Side-chain substitutions in a minibinder against a DUF3052 domain-containing protein

The target was a DUF3052 domain-containing protein from Bacteroidota.

Target sequence: MKTLLEKLNYKGQSRIAVINSEKNFNLASSKEVKGIQIDNEIDQRFPYGFMMIFVKGLKDVEKYTPLALHNLTTDGVLWFCYPKKTSSNFSADIDRDHGWKALNEMDFYGIRMVSVDDDWSALRFRNKKFIKSTSDRFPK

Starting minibinder, the first parent: DDGEQEMLEGTMEDLADQIKKHAKDPEKRAIIIADMESYAAGLSPKDRAEFLRFMRRLMAKYQ

Co-folded model of the target and the binder:
């Protein structure tokens, strides 16, 4: 059975960003994160190979998109996490299919979905130049 | 087309988790059904058939 880190395509990066998460969010066991520096704020001088950014609405997406993309390595792993429509704890004006204009304008598109927990889902965003799909979901 | 398959599989898993959690909540079930229909409308005929078959089976299981 895959752990959450494995489902999120973690590739052994020694320093990652997990931004705007709830205090009770647990990315991985102590064993899994041993030796990994996990930043809760983007260090603007560091290029991250793995970033996970929690957003509750359009304002959050607009706020974090430029910071994330400025600090993301070439074809780095970028996840935006948002509330499930069925969450009793959070509501949002975004979902899997809507609210990603800030990313889409920068040629980043959602290419994979992962269930994070009862309240949160995650979409992996990737620059279209690295997306090999012929689907209409990814304009060329 | 690995990108479309990964999105389909992840969406199926995400909706399955919600069905399991909210099986007895009619309001939450209605939200899930509406999202299923919205997602299915954008799929190829092949992927739509696979998706709806899976979701129908799952909804019957957790009734």
């Amino acid at each position: 059975m895959k752990t959450l880190l494995e489902k999120l395509n973690y590739k052994g990066q020694s320093r990652i960003a997990v931004i705007n998460s709830e205090k009770n969010f647990n990315l991985a066991s102590s064993k899994e994160v041993k030796g990994i520096q996990i930043d809760n704020e983007i260090d603007q001088r560091f290029p991250y190979g793995f970033m996970m950014i929690f957003v509750k609405g359009l304002k959050d997406v607009e706020k974090y998109t430029p910071l994330a993309l400025h600090n993301l390595t070439t074809d780095g792993v970028l996840w935006f996490c948002y509330p499930k429509k069925t969450s009793s704890n959070f509501s949002a004006d975004i979902d899997r299919d809507h609210g990603w204009k800030a990313l889409n304008e920068m040629d980043f598109y959602g290419i994979r979905m992962v269930s994070v927990d009862d309240d949160w889902s995650a979409l992996r965003f990737r620059n279209k130049k690295f997306i090999k799909s012929t689907s209409d979901r990814f304009p060329k | 087309d690995d990108g479309e398959q990964e999105m389909l599989e992840g969406t199926m898993e995400d909706l399955a988790d919600q069905i399991k959690k909210h099986a007895k909540d009619p309001e939450k079930r209605a939200i899930i059904i509406a999202d299923m229909e919205s997602y299915a409308a954008g799929l190829s005929p092949k992927d739509r058939a696979e998706f709806l078959r899976f979701m129908r089976r799952l909804m019957a299981k957790y009734q």

All structures and effects on binding described here were computed, and none was tested by experiment.

1. The first mutant was Gly3Tyr/Lys21His/Asp35Glu. In the binder's first helix, Gly3 grazed target Ile111 and Lys21 formed a salt bridge with target Asp118; in the second, Asp35 paired with target Lys85 and Arg96. The mutant came out far behind in the prediction and was dropped. Tyr3 gained contact with target Ile111, Ile131, Ser133 and Phe138, but neither His21 nor Glu35 kept its predecessor's salt bridges, and binder Asp1 let go of target Ser133 and Thr134. These polar losses probably outweighed the added packing.

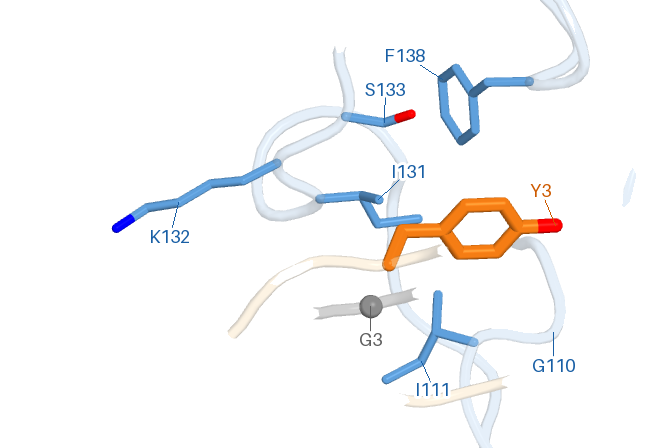
Gly3Tyr near target Ile111, Ile131 and Phe138, with the old side chain gray, the new one orange and target residues blue. In every panel, a dashed line is a polar contact in that particular model; only those that persist from model to model count as bonds in the text.

2. Lys21Arg/Ile31Lys changed the binder's partner for target Asp118 and a second-helix isoleucine that rested against target Lys85 and Thr86. Computed binding went down sharply, so the parent stayed. Arg21 preserved the salt bridge, but Lys31 only brushed target Lys85, which also lost its pairing with binder Asp35. A positive charge in place of a nonpolar group beside that lysine was the likelier culprit.

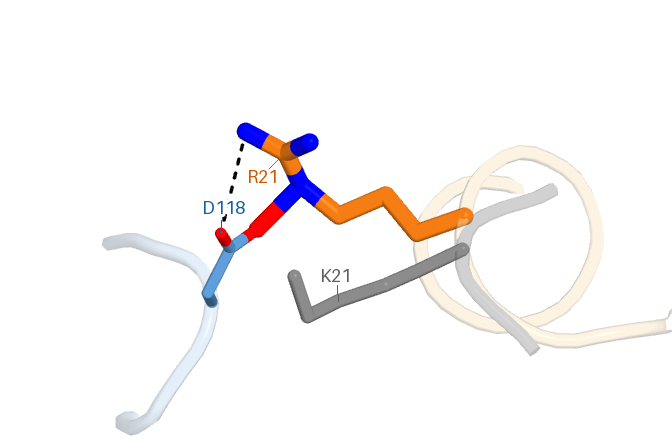
Lys21Arg beside target Asp118.

3. Gly3Pro/Asp14Glu/Asp47Leu replaced the glycine near target Ile111, a first-helix aspartate that engaged target Lys84, Met113, Ser115 and Ser121, and a third-helix aspartate with no lasting target contact. This mutant outperformed the parent in silico, and all three substitutions were carried forward. Pro3 nestled against target Ile111, Ile131, Ser133 and Phe138. Glu14 touched target Lys84 and Met113 and kept the hydrogen bond to Ser121, though not the salt bridge to Lys84. Proline is well tolerated at the start of a helix and may have helped by covering a largely hydrophobic patch, but its contribution was not isolated.

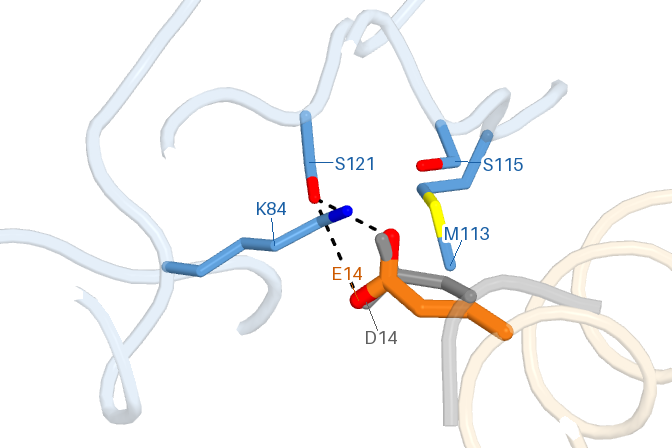
Asp14Glu among target Lys84, Met113, Ser115 and Ser121.

4. Glu14Lys/Gln18Leu altered the first helix where Glu14 met target Lys84, Met113 and Ser121, and Gln18 hydrogen-bonded to target Thr86. The calculation strongly disfavored the pair, which was discarded. The mutant could not be placed reliably on the target, so its contacts were unknown. Plausibly, Lys14 repelled target Lys84, while leucine had no side-chain hydrogen bond to offer.

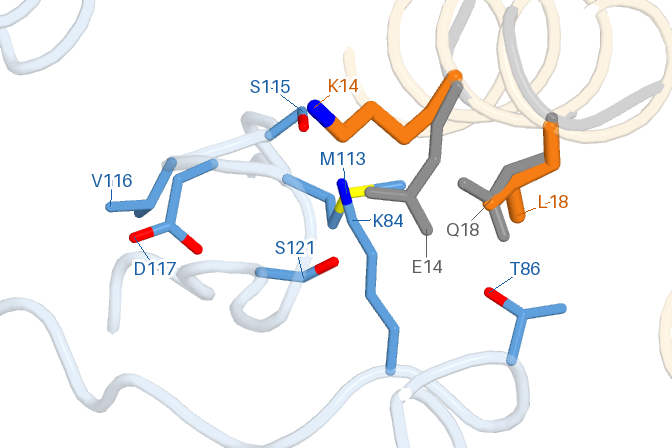
Glu14Lys/Gln18Leu laid onto the parent's pose, near target Lys84, Thr86, Met113 and Ser121.

5. Next came Thr11Gly/Lys28Arg. Binder Thr11 leaned on target Arg96, while Lys28, in the second helix, hydrogen-bonded to target Ser88 and the backbone of Thr86. The mutant underperformed in silico and was set aside. Arg28 kept the backbone bond but missed Ser88, and Gly11 merely skimmed target Met113. Binder Gln18 and His22 also lost packing against target Thr86. A looser hold on that loop, or glycine's tendency to weaken helices, could explain the decline.

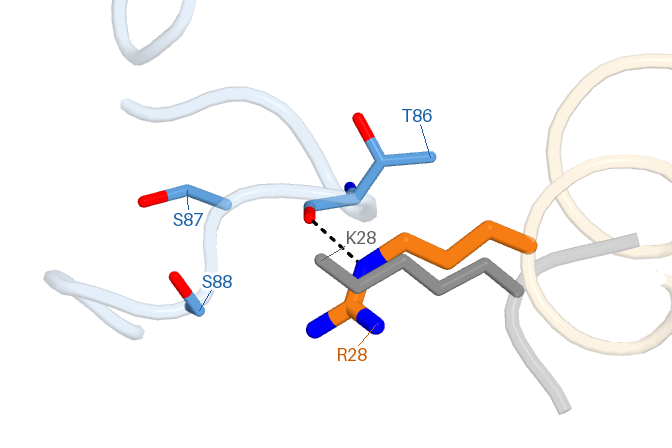
Lys28Arg beside target Thr86, Ser87 and Ser88.

6. Glu4Phe/Gln18Arg exchanged two first-helix residues that hydrogen-bonded to the target, Glu4 to Ser135 and Gln18 to Thr86. It was predicted to be highly deleterious, and the parent was retained. Phe4 made only glancing contact with target Ser135 and Phe138, while Arg18 lay against target Lys84 and Thr86 without the hydrogen bond. Losing both bonds and bringing arginine near a lysine probably contributed.

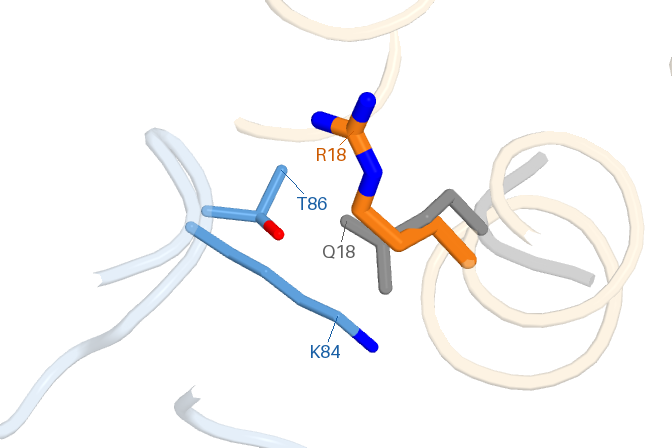
Gln18Arg next to target Lys84 and Thr86.

7. Pro3Arg/Asp35Ser removed the proline from the target's Ile111, Ile131 and Phe138 patch, along with the carboxylate that bridged target Lys85 and Arg96. Computed binding went down, and neither substitution was kept. Arg3 still covered the patch and added hydrogen bonds to the backbone of target Gly110 and Arg137, but Ser35 scarcely reached Lys85. The missing salt bridges seemed the more likely cost.

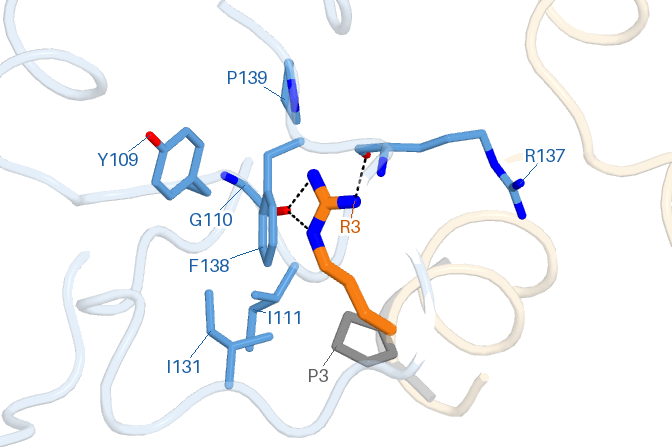
Pro3Arg near target Gly110, Ile111, Ile131, Arg137 and Phe138.

8. In Glu4Asp/Tyr39Phe, the outgoing glutamate hydrogen-bonded to target Ser135, and the outgoing tyrosine, in the second helix, lay against target Arg96. The pair was predicted to be neutral, leaving the parent in place. Asp4 kept the hydrogen bond and formed a salt bridge with target Arg137, while Phe39 maintained the Arg96 contact. This suggested that a shorter acid sufficed at position 4 and that the tyrosine hydroxyl was dispensable.

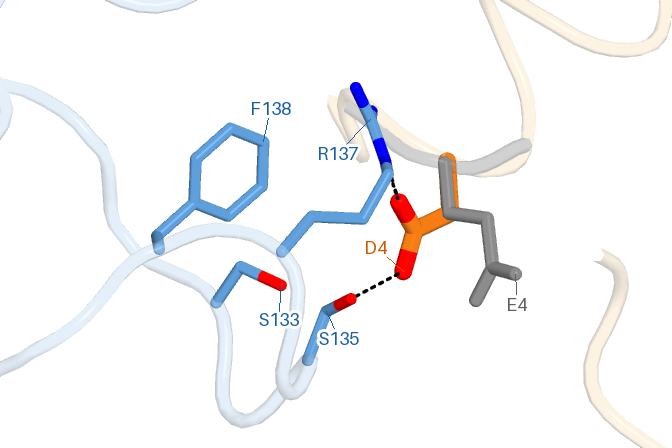
Glu4Asp with target Ser133, Ser135, Arg137 and Phe138.

9. Asp35Thr/Tyr39Glu moved a negative charge one turn along the second helix, where Asp35 had paired with target Lys85 and Arg96 and Tyr39 had touched Arg96. The mutant came out behind in the prediction and was dropped. Glu39 formed salt bridges with target Arg96 and Arg137 but sat near the like charge of target Asp97, as Asp35 had. Thr35 hardly met Lys85. The relocated acid apparently could not make up for both the aspartate and the aromatic ring.

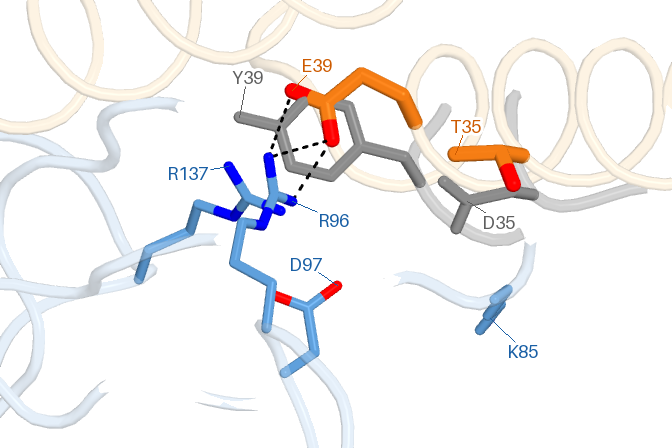
Asp35Thr/Tyr39Glu facing target Lys85, Arg96, Asp97 and Arg137.

10. Pro3Arg/Glu4Gln/Asp35Glu changed the residues that respectively covered the target's hydrophobic patch, bonded to its Ser135, and bridged its Lys85 and Arg96. It underperformed in silico by a wide margin, and the parent stood. Arg3 contacted target Tyr109, Ile111 and Phe138, Gln4 found no lasting partner, and Glu35 paired only with Arg96. As in mutant 1, glutamate missed the Lys85 salt bridge, suggesting that length mattered at position 35 as well as charge.

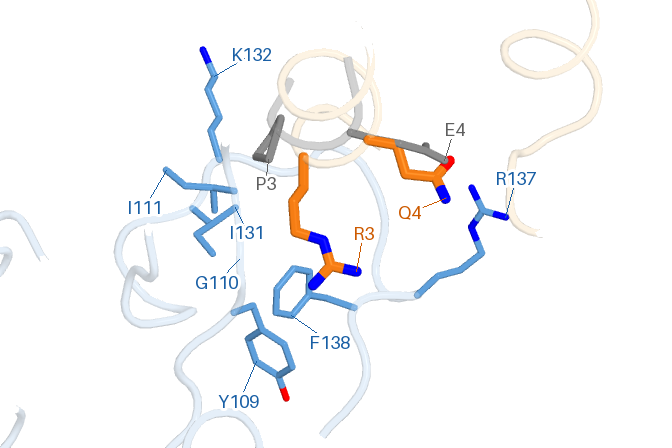
Pro3Arg/Glu4Gln near target Tyr109, Ile111, Ile131 and Phe138.

11. Thr11Val/Glu14Asp/Leu43Met followed. In the parent, Thr11 touched target Arg96, Glu14 met target Lys84, Met113 and Ser121, and the loop residue Leu43 grazed target Arg137. The calculation disfavored the mutant, which was not kept. Val11 lay against Met113 instead, and Met43 had no persistent contact. Asp14 formed a salt bridge with Lys84 and hydrogen-bonded to target Ser115 rather than Ser121. These mixed changes did not clearly explain the result.

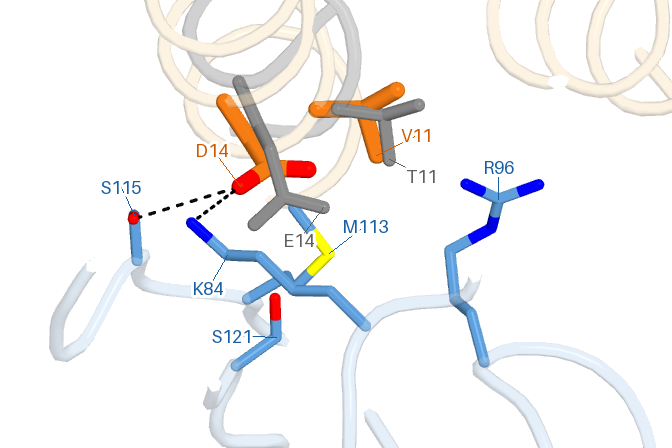
Thr11Val/Glu14Asp among target Lys84, Arg96, Met113, Ser115 and Ser121.

12. Thr11Glu/Leu43Asn again replaced the threonine beside target Arg96 and the leucine at the edge of target Arg137. Computed binding fell steeply, so the parent remained. Yet Glu11 gained a salt bridge to Arg96 and contact with target Met113, and Asn43 still brushed Arg137. Binder Glu14 and Gln18 lost packing against target Lys84 and Thr86, respectively, but the contacts did not account well for so large a drop.

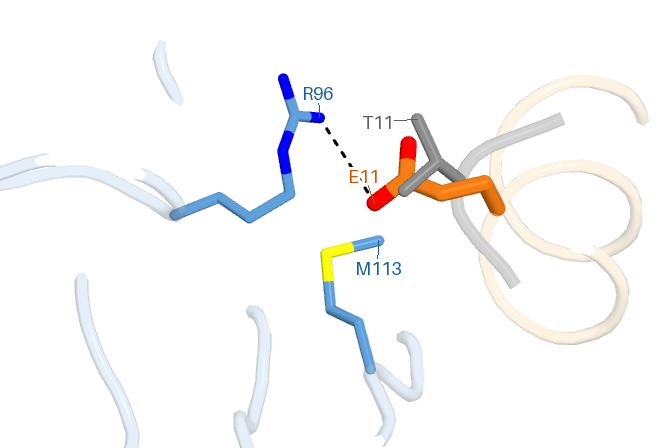
Thr11Glu beside target Arg96 and Met113.

13. Leu15Ser/Gly42Leu involved a first-helix leucine with no regular target contact and a second-helix glycine that just reached target Arg137. The pair was predicted to be beneficial, and the mutant became the parent. Leu42 settled against target Asp97 and Arg137, while target Lys84 gained a salt bridge with binder Glu14 and contact with binder Gln18. Leucine may have filled empty space and steadied its helix, although an indirect contribution from Ser15 could not be excluded.

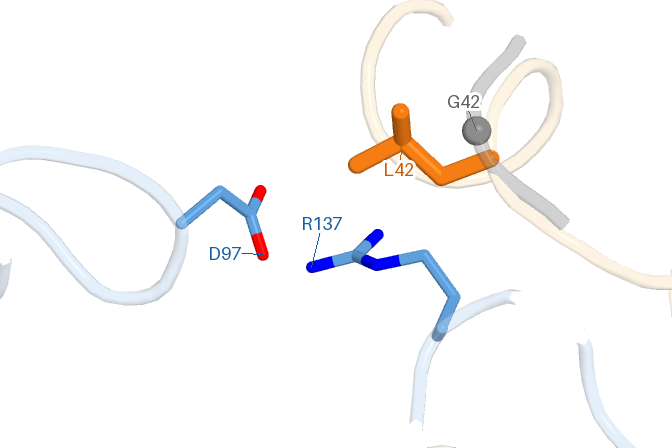
Gly42Leu with target Asp97 and Arg137.

14. Asp2Ser/Met7Asp changed the binder's N-terminal region. The loop residue Asp2 hydrogen-bonded to target Ser133, and Met7, in the first helix, lay among target Arg96, Ile111, Arg112, Met113 and Leu123. The mutant finished far behind in the prediction and was discarded. Ser2 disengaged, and although Asp7 bonded to the backbone of Met113 and paired with target Arg137, it no longer reached Leu123. Binder Pro3 also slipped off Ile111. A short, charged side chain was probably a poor replacement for methionine on this largely nonpolar strand surface.

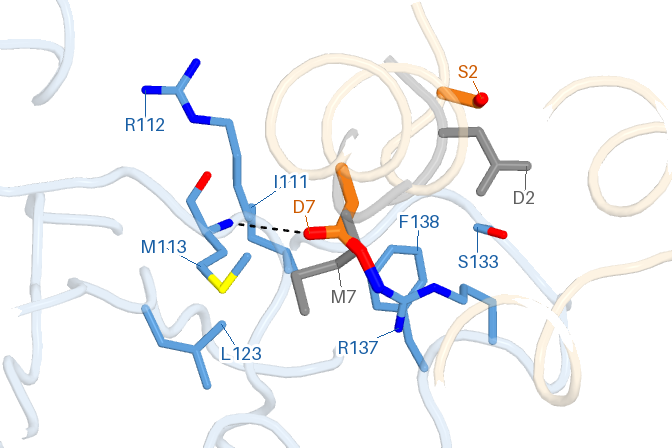
Asp2Ser/Met7Asp near target Ile111, Met113, Leu123, Ser133 and Arg137.

15. Asp2Leu/Glu6Arg/Glu14Phe replaced three binder acids: Asp2 bonded to target Ser133, Glu6 paired with target Arg112, and Glu14 engaged target Lys84, Met113 and Ser121. The combination was heavily disfavored by the calculation and went no further. No dependable binding arrangement emerged. Repulsion between Arg6 and target Arg112, together with the removal of polar partners at positions 2 and 14, was a possible cause.

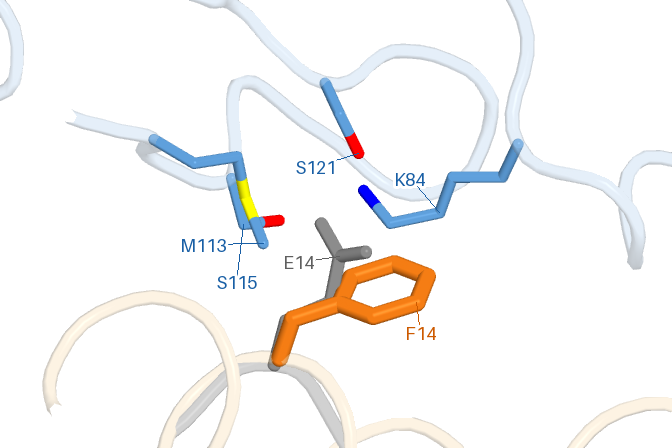
Glu14Phe laid onto the parent's pose, near target Lys84, Met113, Ser115 and Ser121.

16. Met7Asp/Ile31Trp changed the methionine lying across target Ile111, Met113 and Leu123 and the isoleucine touching target Lys85. It was predicted to be severely deleterious, and the parent was kept. The modeled complex was too uncertain for its contacts to be read. Because mutant 14 shared Met7Asp, suspicion fell on that substitution, though the bulky tryptophan might also have interfered.

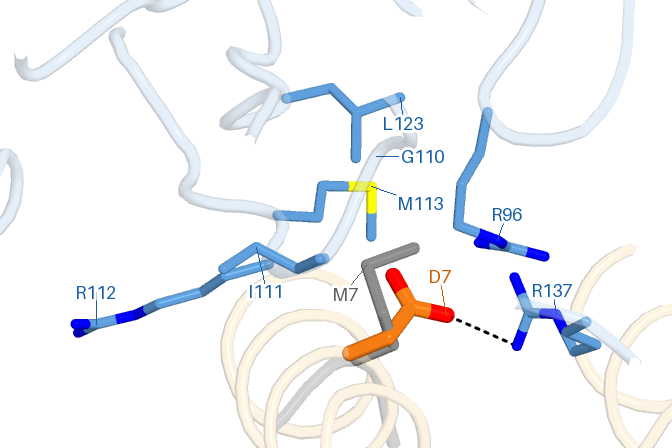
Met7Asp with target Arg96, Ile111, Arg112, Met113 and Leu123.

17. Pro3Val/Gln18Trp/Leu42Arg replaced the proline on the target's hydrophobic patch, the glutamine against target Lys84 and Thr86, and the leucine against target Asp97 and Arg137. The mutant greatly underperformed in silico and was dropped. Trp18 retained the glutamine's contacts, and Arg42 added a salt bridge to Asp97. However, Val3 missed target Ile131, binder Asp2 released target Ser133, and binder Glu4 lost packing against target Ser135. A loosened N-terminus may have contributed, but the size of the decline was not fully explained.

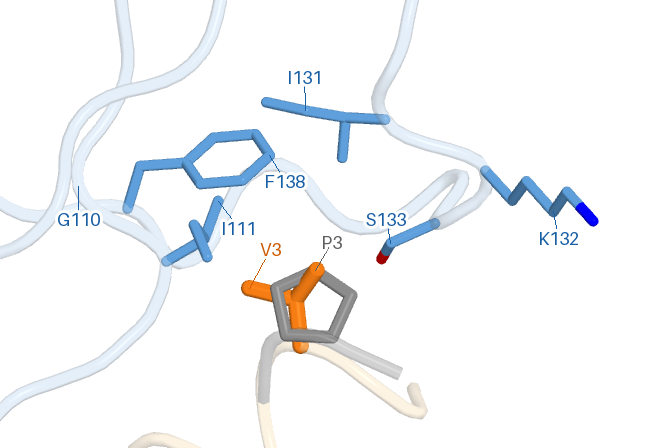
Pro3Val near target Ile111, Ile131, Ser133 and Phe138.

The best design overall was mutant 13, which carried Gly3Pro/Asp14Glu/Leu15Ser/Gly42Leu/Asp47Leu. It came out ahead of the starting design in the prediction, with a confidently modeled interface.

Final sequence: DDPEQEMLEGTMEESADQIKKHAKDPEKRAIIIADMESYAALLSPKLRAEFLRFMRRLMAKYQ

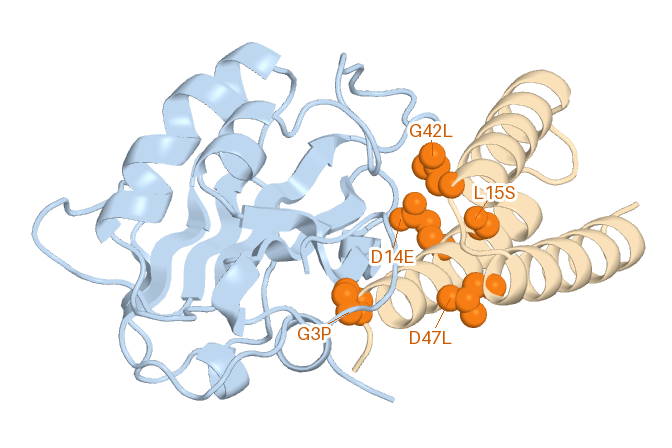
The final complex, with the target pale blue, the binder pale orange and side chains that differ from the start as orange spheres.

Against this target, the predictions favored nonpolar contacts flanked by well-placed polar groups, although no substitution was tested alone. The preferred binder had proline at position 3 against target Ile111, Ile131 and Phe138, methionine at 7 across target Ile111, Met113 and Leu123, and leucine at 42 beside target Asp97 and Arg137. It kept isoleucine at 31 by target Lys85 and an aromatic ring at 39 by target Arg96, where tyrosine or phenylalanine served.

Among polar positions, the calculation favored aspartate at 35 for target Lys85 and Arg96, glutamate at 14 for target Lys84 and Ser121, and either acid at 4 for target Ser135. Binder Gln18 and Lys28 held the target's Thr86 loop, while binder Asp2, Glu6 and Lys21 met target Ser133, Arg112 and Asp118, respectively. The predictions argued against a charge in place of Met7, any tested replacement of Asp35, and new positive side chains near target Lys84, Lys85 or Arg112. An added salt bridge was no guarantee of better computed binding when existing contacts were lost along the way.